# Nanobody mutations at the interface with a YgjP-like metallopeptidase domain

The target was a YgjP-like metallopeptidase domain-containing protein from Erysipelotrichaceae.

Target sequence: MEVYINGRLTQVHVERKRIRNMYLRVNPDGSLRISCAKSVSEARIRQFIESKESWIIKAQMRVKNKERVHQEGAESPVIWWLGEKKYVRYVEAARDRIVMEGDIMTFYLKDFSEERITKTFRKYASQQLLIMAEESRGQWDDAVCRKHRLPLPSIHTRYMTSRWGVCKPSEHKITLSIRLIHYPREAFESVLLHEYVHFLVQNHSSAFYAHVYRLMPQYDLWNGYLK

Starting nanobody, numbered sequentially: QVQLVETGGGLVQAGGSLRLSCAASGNTLSIFTMGWFRQAPGKQRELVAAISLFGDINYADSVKGRFTISRDNTKGSVYLQMNSLKPEDTAVYYCAASNWVGMPVEYSYWGRGTQVTVSS

Backbone model:
Amino acid sequence: MEVYINGRLTQVHVERKRIRNMYLRVNPDGSLRISCAKSVSEARIRQFIESKESWIIKAQMRVKNKERVHQEGAESPVIWWLGEKKYVRYVEAARDRIVMEGDIMTFYLKDFSEERITKTFRKYASQQLLIMAEESRGQWDDAVCRKHRLPLPSIHTRYMTSRWGVCKPSEHKITLSIRLIHYPREAFESVLLHEYVHFLVQNHSSAFYAHVYRLMPQYDLWNGYLK
Amino acid sequence: QVQLVETGGGLVQAGGSLRLSCAASGNTLSIFTMGWFRQAPGKQRELVAAISLFGDINYADSVKGRFTISRDNTKGSVYLQMNSLKPEDTAVYYCAASNWVGMPVEYSYWGRGTQVTVSS
Repeated sequence: MEVYINGRLTQVHVERKRIRNMYLRVNPDGSLRISCAKSVSEARIRQFIESKESWIIKAQMRVKNKERVHQEGAESPVIWWLGEKKYVRYVEAARDRIVMEGDIMTFYLKDFSEERITKTFRKYASQQLLIMAEESRGQWDDAVCRKHRLPLPSIHTRYMTSRWGVCKPSEHKITLSIRLIHYPREAFESVLLHEYVHFLVQNHSSAFYAHVYRLMPQYDLWNGYLK
Repeated sequence: QVQLVETGGGLVQAGGSLRLSCAASGNTLSIFTMGWFRQAPGKQRELVAAISLFGDINYADSVKGRFTISRDNTKGSVYLQMNSLKPEDTAVYYCAASNWVGMPVEYSYWGRGTQVTVSS
């Protein structure tokens, strides 16, 4: 059967089943799929679709946007995010933000200047790294700081090119590079531990690595993602 | 499509300096990483330096401390400042661009190359 949605003639595929309720889906091509009881009339189906027109229009737009991104995928920008590929798309919007949906990273931006893209990405990546740091820090707060009667550090992010992280023991501060967001989570974990151990040993001596390997036997594997 | 044009190659004495420039044109919004590769006769092409739109920088070990990569975000241009040049730096230098950032990076767009010759 066919119906008009937003002034456009739209195909409706009807599946008649042993079910009590009527279910509506939007197919990738924008056509509709209705599942209903065997006794439901086409008039009832039409009334149901008409009652859901606003929802259908929104769903059709989401499907169309996803299909357009896939058609452009061979030339779409790719960001490695925690060791996984994310395919980038840009959408003009009133507020700058990023939305992650599966393997698609959508930049909603006022304009597509490189400065705005970079600023928006760095903010989003910084927020994710700080969440990850809070999820992981408890074991190092205990094993490094509390065990040795040291204050708990503040954890920050900054864009840094020459190093992955910095520990300032006198300030009780760890700073992590935003660049870590591109690498597997394990690489981030190795850097976080590395900077915690600097509260115990300030240089990269055998004593430093004795603490590192005791706390993270897999350190060389995980830190090796950064090389 | 993206097009890359290198400038700044030439002949220089050992210990000298050169600055290479790469201009990108076309669909530059798709470019996240730009870099410099070099190839000496009879050798495999190797990465020299790369820089992402987001600021990731990577250097080959052989050039660390001597070469500096930079990016002009307003022009979409990438530069390679090469100091303390050695005869073993002699090669054709290629600008390359990728629509990828992070690990690993695949480079899809290449310039024609510029010759750098470092004499003894």

All structures and binding effects here were computed estimates, which only experiments could confirm.

## CDR1 and the middle of CDR3

Mutating the binder's phenylalanine 32 to leucine gave a predicted gain over the starting design. The ring had rested against target Pro77, Val78, Ile79 and Val88, while leucine reached only Pro77 and Ile79. A smaller hydrophobic side chain may have fitted this patch more comfortably despite touching less of it. Leu32 was kept.

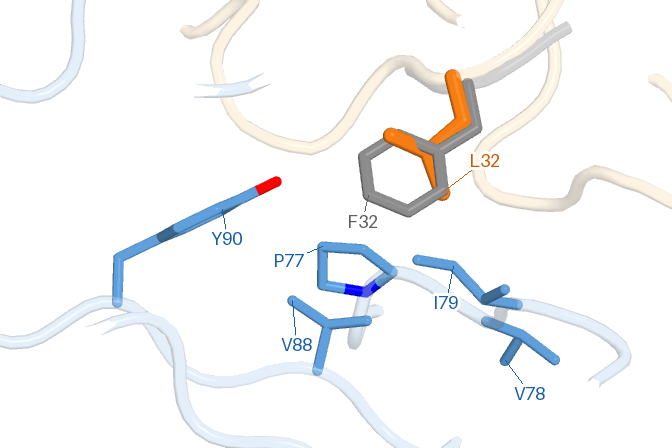
Phenylalanine 32 to leucine near target Pro77, Val78, Ile79 and Val88, with the old side chain gray, the new one orange and target residues blue. The close-ups each come from a single predicted structure, whose polar contacts are dashed; the text counts only contacts that most of the models share.

Changing methionine 103 to glycine was predicted to strengthen binding further. Methionine had lain against target Trp80, Tyr183 and Pro184, whereas glycine only grazed Trp80. Elsewhere, binder Phe54 picked up target His182, and binder Leu32 lost target Ile79. Glycine's backbone freedom perhaps helped CDR3 settle, and the variant with Leu32 and Gly103 became the best design so far.

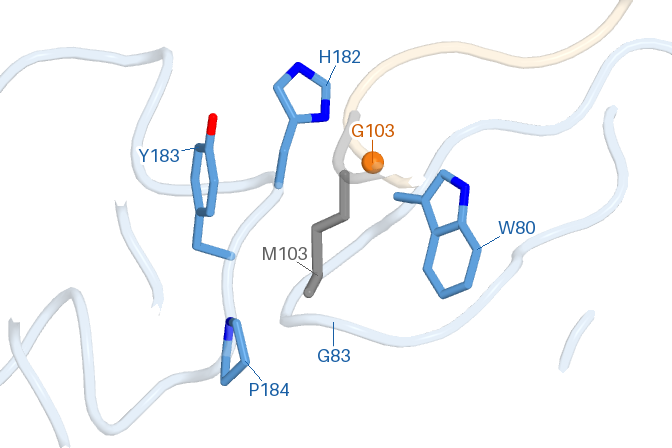
Methionine 103 to glycine near target Trp80, Tyr183 and Pro184.

Next door, glycine 102 to phenylalanine produced a large predicted loss against that design. Glycine had only brushed target Trp80 and His182, and the variant could not be placed reliably on the target. The loop may have needed glycine's small size or flexibility here, so Gly102 stayed.

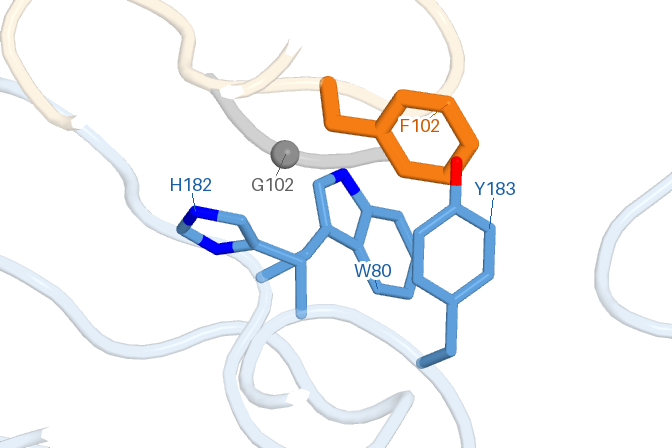
Glycine 102 to phenylalanine near target Trp80, His182 and Tyr183.

## Hydrophobic residues in CDR2 and CDR1

Replacing phenylalanine 54 with isoleucine was computed to be highly unfavorable. The ring had nestled among target Ile79, Thr118, Phe121 and His182, while its backbone hydrogen-bonded to target Arg122 and Tyr159. Isoleucine yielded no dependable binding orientation, suggesting that hydrophobicity alone was not enough, and it was dropped.

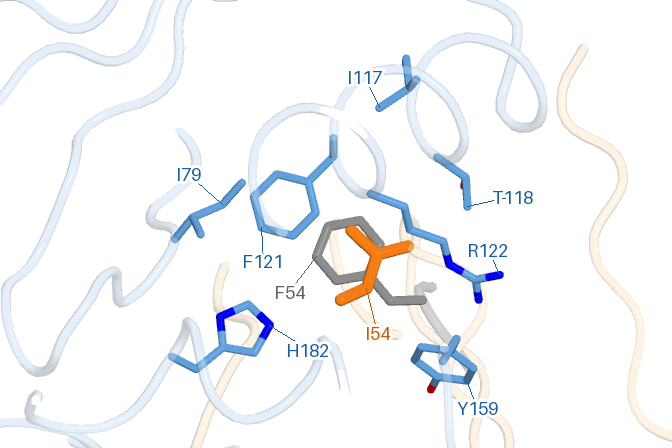
Phenylalanine 54 to isoleucine among target Ile79, Thr118, Phe121 and His182.

The variant taking leucine 29 to histidine underperformed the best design so far in silico. Leucine had sat against target Tyr90 and Phe112, but histidine merely skimmed Tyr90. The more polar side chain was probably a poorer match for this aromatic patch, and Leu29 remained.

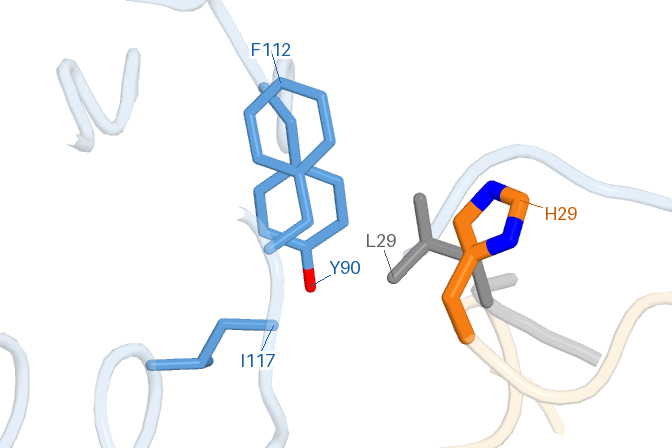
Leucine 29 to histidine near target Tyr90 and Phe112.

## The Trp80 strand and the neighboring pocket

With tryptophan 100 changed to proline, the nanobody was predicted to bind worse. The broad indole had covered target Val78, Trp80 and Lys85, of which proline retained only Val78. Binder Pro104 also lost its backbone hydrogen bond to target Trp80. Less coverage and a more constrained backbone could both have contributed, and the mutation was discarded.

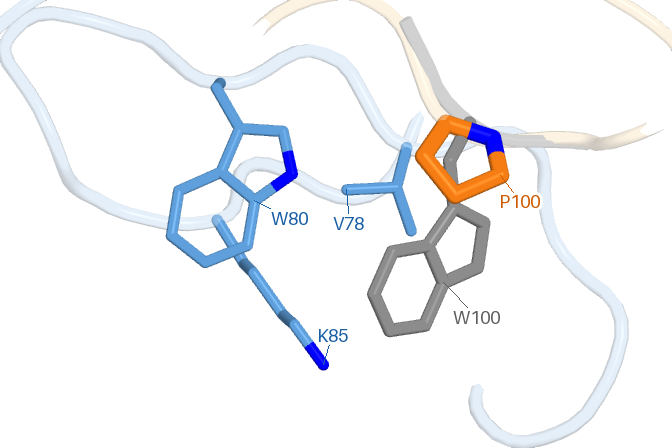
Tryptophan 100 to proline beside target Val78, Trp80 and Lys85.

Proline 104 to serine was predicted to weaken binding. Serine preserved the backbone hydrogen bond to target Trp80 but lost proline's packing against it. Proline rings often stack well on aromatics and also stiffen loops, and serine presumably supplied neither benefit. Pro104 was retained.

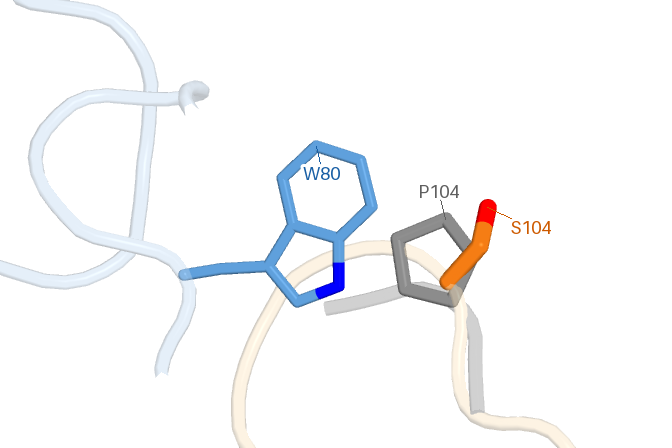
Proline 104 to serine beside target Trp80.

Back in CDR2, phenylalanine 54 to methionine came with a large predicted loss and was set aside. The backbone bonds to target Arg122 and Tyr159 survived, but the side chain met only Phe121, giving up Ile79, Thr118 and His182. A slender, flexible chain apparently could not fill the space as a flat ring did.

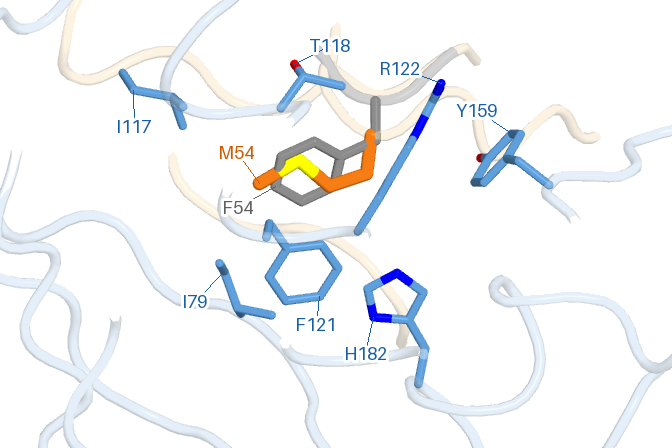
Phenylalanine 54 to methionine among target Ile79, Thr118, Phe121 and His182.

Mutating glycine 102 to serine was predicted to weaken binding severely. Where glycine had lightly touched target Trp80 and His182, serine left the complex without a trustworthy arrangement. Since a small side chain fared as badly as phenylalanine, the position probably required a glycine-specific backbone shape or had almost no room. Gly102 stayed again.

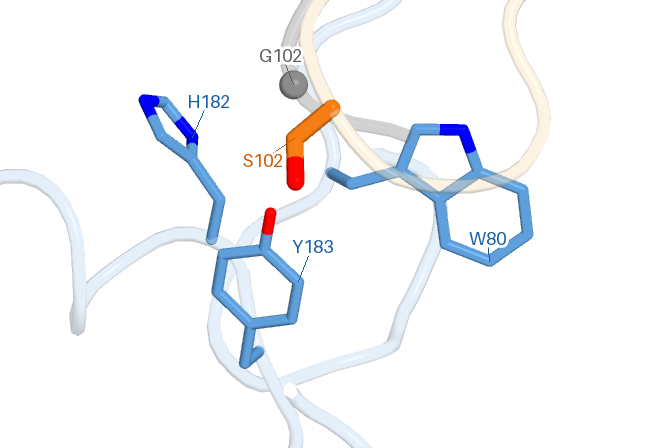
Glycine 102 to serine near target Trp80, His182 and Tyr183.

Swapping proline 104 for leucine was computed to be strongly unfavorable, and it was not carried forward. Proline had both packed against and hydrogen-bonded to target Trp80, whereas the variant had no reliable placement. Taken with serine, this pointed to proline's compact, rigid ring mattering more than hydrophobicity alone.

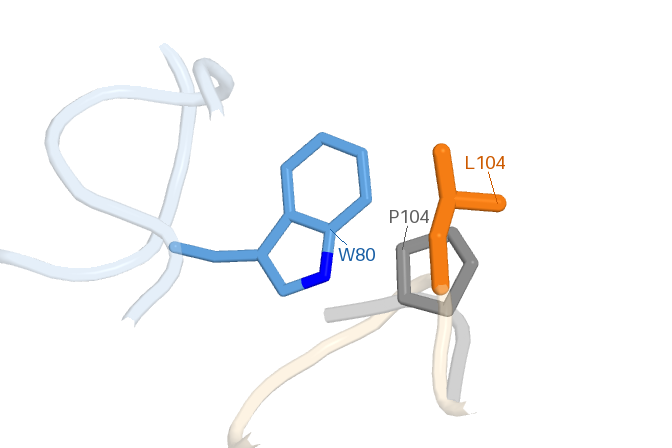
Proline 104 to leucine beside target Trp80, with the variant laid onto the earlier design's pose.

## CDR2 around Tyr159, and CDR1 at Pro77

Glycine 55 to tyrosine resulted in a predicted loss. Both residues made only glancing contact with target Tyr159 and Thr161, and binder Asp56 lost its backbone hydrogen bond to target Tyr159. The added bulk may have disturbed the CDR2 turn without earning new packing, so glycine remained.

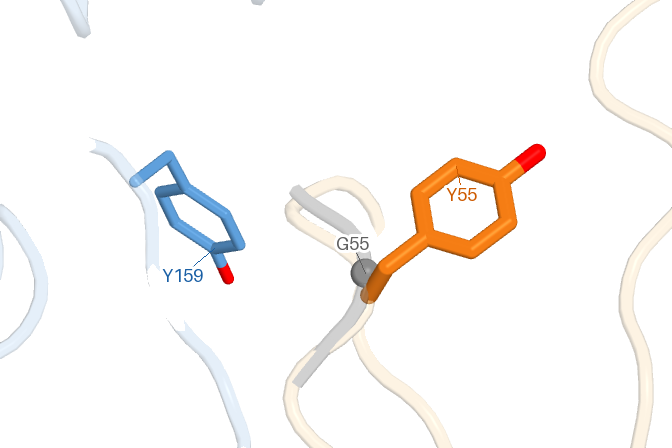
Glycine 55 to tyrosine beside target Tyr159.

A variant changing phenylalanine 54 to leucine was predicted to bind worse than the best design so far, though by less than the isoleucine and methionine variants. Like methionine, leucine kept target Phe121 and the backbone bonds to Arg122 and Tyr159, but lost Ile79, Thr118 and His182. The contacts did not explain its milder penalty. Phe54 stayed, its ring seemingly spanning the pocket better than any of these replacements.

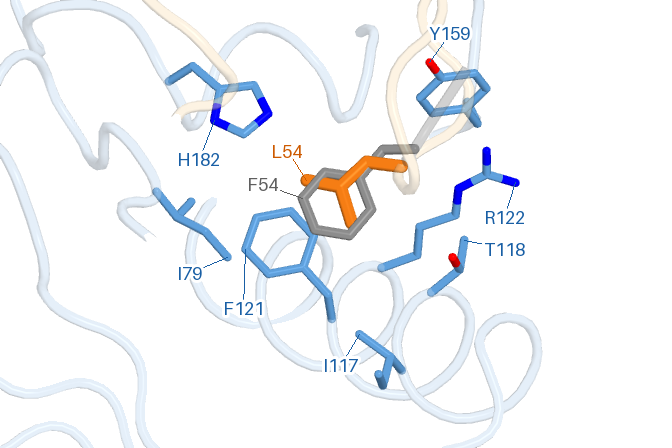
Phenylalanine 54 to leucine among target Ile79, Thr118, Phe121 and His182.

The variant converting leucine 32 to isoleucine underperformed by a wide margin in silico and was dropped. Both isomers contacted target Pro77, so the local contacts offered no explanation. Elsewhere, binder Phe54 traded target His182 for Ile117, binder Val101 reached His182, binder Asn73 hydrogen-bonded to target Thr118, and binder Pro104 lost its bond to target Trp80. Branching closer to the backbone may have shifted how the nanobody sat.

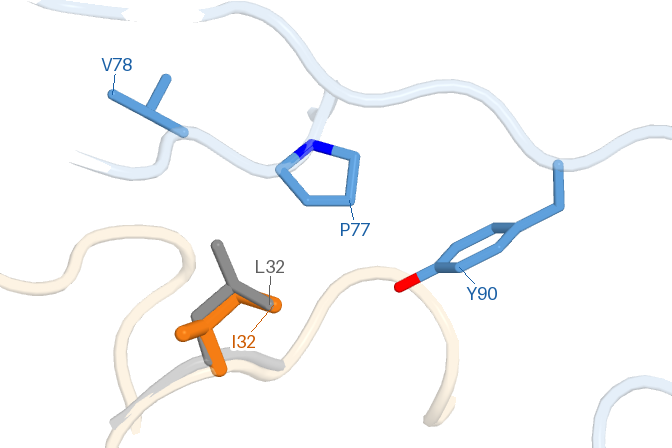
Leucine 32 to isoleucine near target Pro77, Val78 and Tyr90, with the old binder laid onto the new pose.

Aspartate 56 to asparagine left predicted binding about the same. The neutral amide gave up the salt bridge with target Arg179 but still lay against it, kept the hydrogen bonds to target Tyr159 and added one to His182. Binder Phe54 lost its contact with target His182. These changes may have roughly cancelled, and Asp56 was kept.

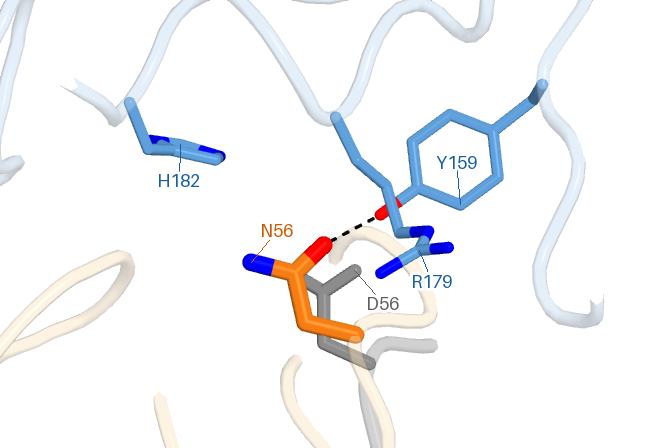
Aspartate 56 to asparagine near target Tyr159, Arg179 and His182.

## The flanks of CDR3

The variant mutating asparagine 99 to arginine outperformed the best design so far in silico. Asparagine had touched target Ser76 and formed a backbone-to-backbone hydrogen bond with Val78. Arginine kept that bond, lay along target Ala74 and Glu75, and hydrogen-bonded to the backbone of Gly73, Ala74 and Ser76. Its long reach and multiple donors likely suited the carbonyls at this helix end. Arg99 was carried forward.

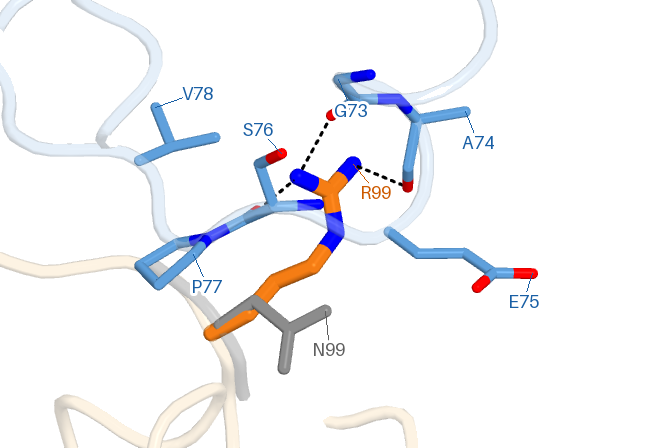
Asparagine 99 to arginine beside target Gly73, Ala74, Glu75, Ser76 and Val78.

On that background, valine 105 to isoleucine was computed to be essentially neutral. Neither side chain contacted the target consistently, so the extra carbon probably had nothing to engage. Val105 remained.

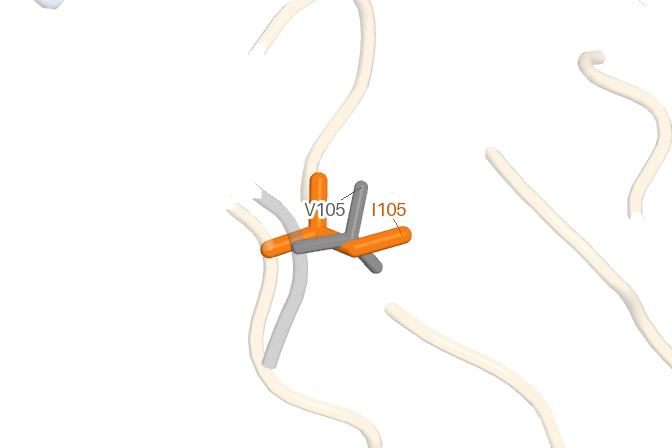
Valine 105 to isoleucine, with no target residue close enough to be drawn.

## The interface as a whole

The best design overall combined phenylalanine 32 to leucine, methionine 103 to glycine and asparagine 99 to arginine. It was predicted to bind far better than the starting nanobody, with a confidently modelled interface.

Final sequence: QVQLVETGGGLVQAGGSLRLSCAASGNTLSILTMGWFRQAPGKQRELVAAISLFGDINYADSVKGRFTISRDNTKGSVYLQMNSLKPEDTAVYYCAASRWVGGPVEYSYWGRGTQVTVSS

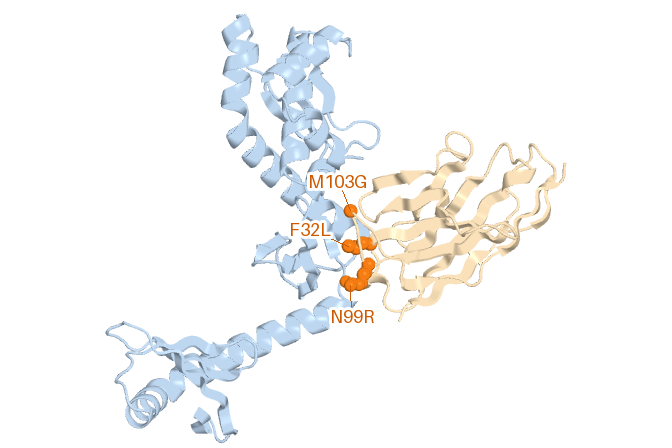
The final complex, with the target pale blue, the binder pale orange and the side chains that differ from the start as orange spheres.

In CDR1, the predictions favored leucine at 29 against target Tyr90 and Phe112, and leucine at 32 against target Pro77 and Ile79. In CDR2, they favored an aromatic ring at 54 to span target Ile79, Thr118 and Phe121, glycine at 55, and aspartate or asparagine at 56 beside target Tyr159 and Arg179.

In CDR3, they favored arginine at 99 to bond with the target backbone, a broad tryptophan at 100, glycines at 102 and 103, and proline at 104 against target Trp80. Binder Val101 paired with the backbone of target Val78 and Trp80, while binder Leu53 and Arg71 engaged target Glu114, but these positions were never varied.

The predictions argued most strongly against adding a side chain at binder position 102, replacing the ring at 54, or placing isoleucine at 32 or leucine at 104. Histidine at 29, tyrosine at 55, proline at 100 and serine at 104 were also disfavored.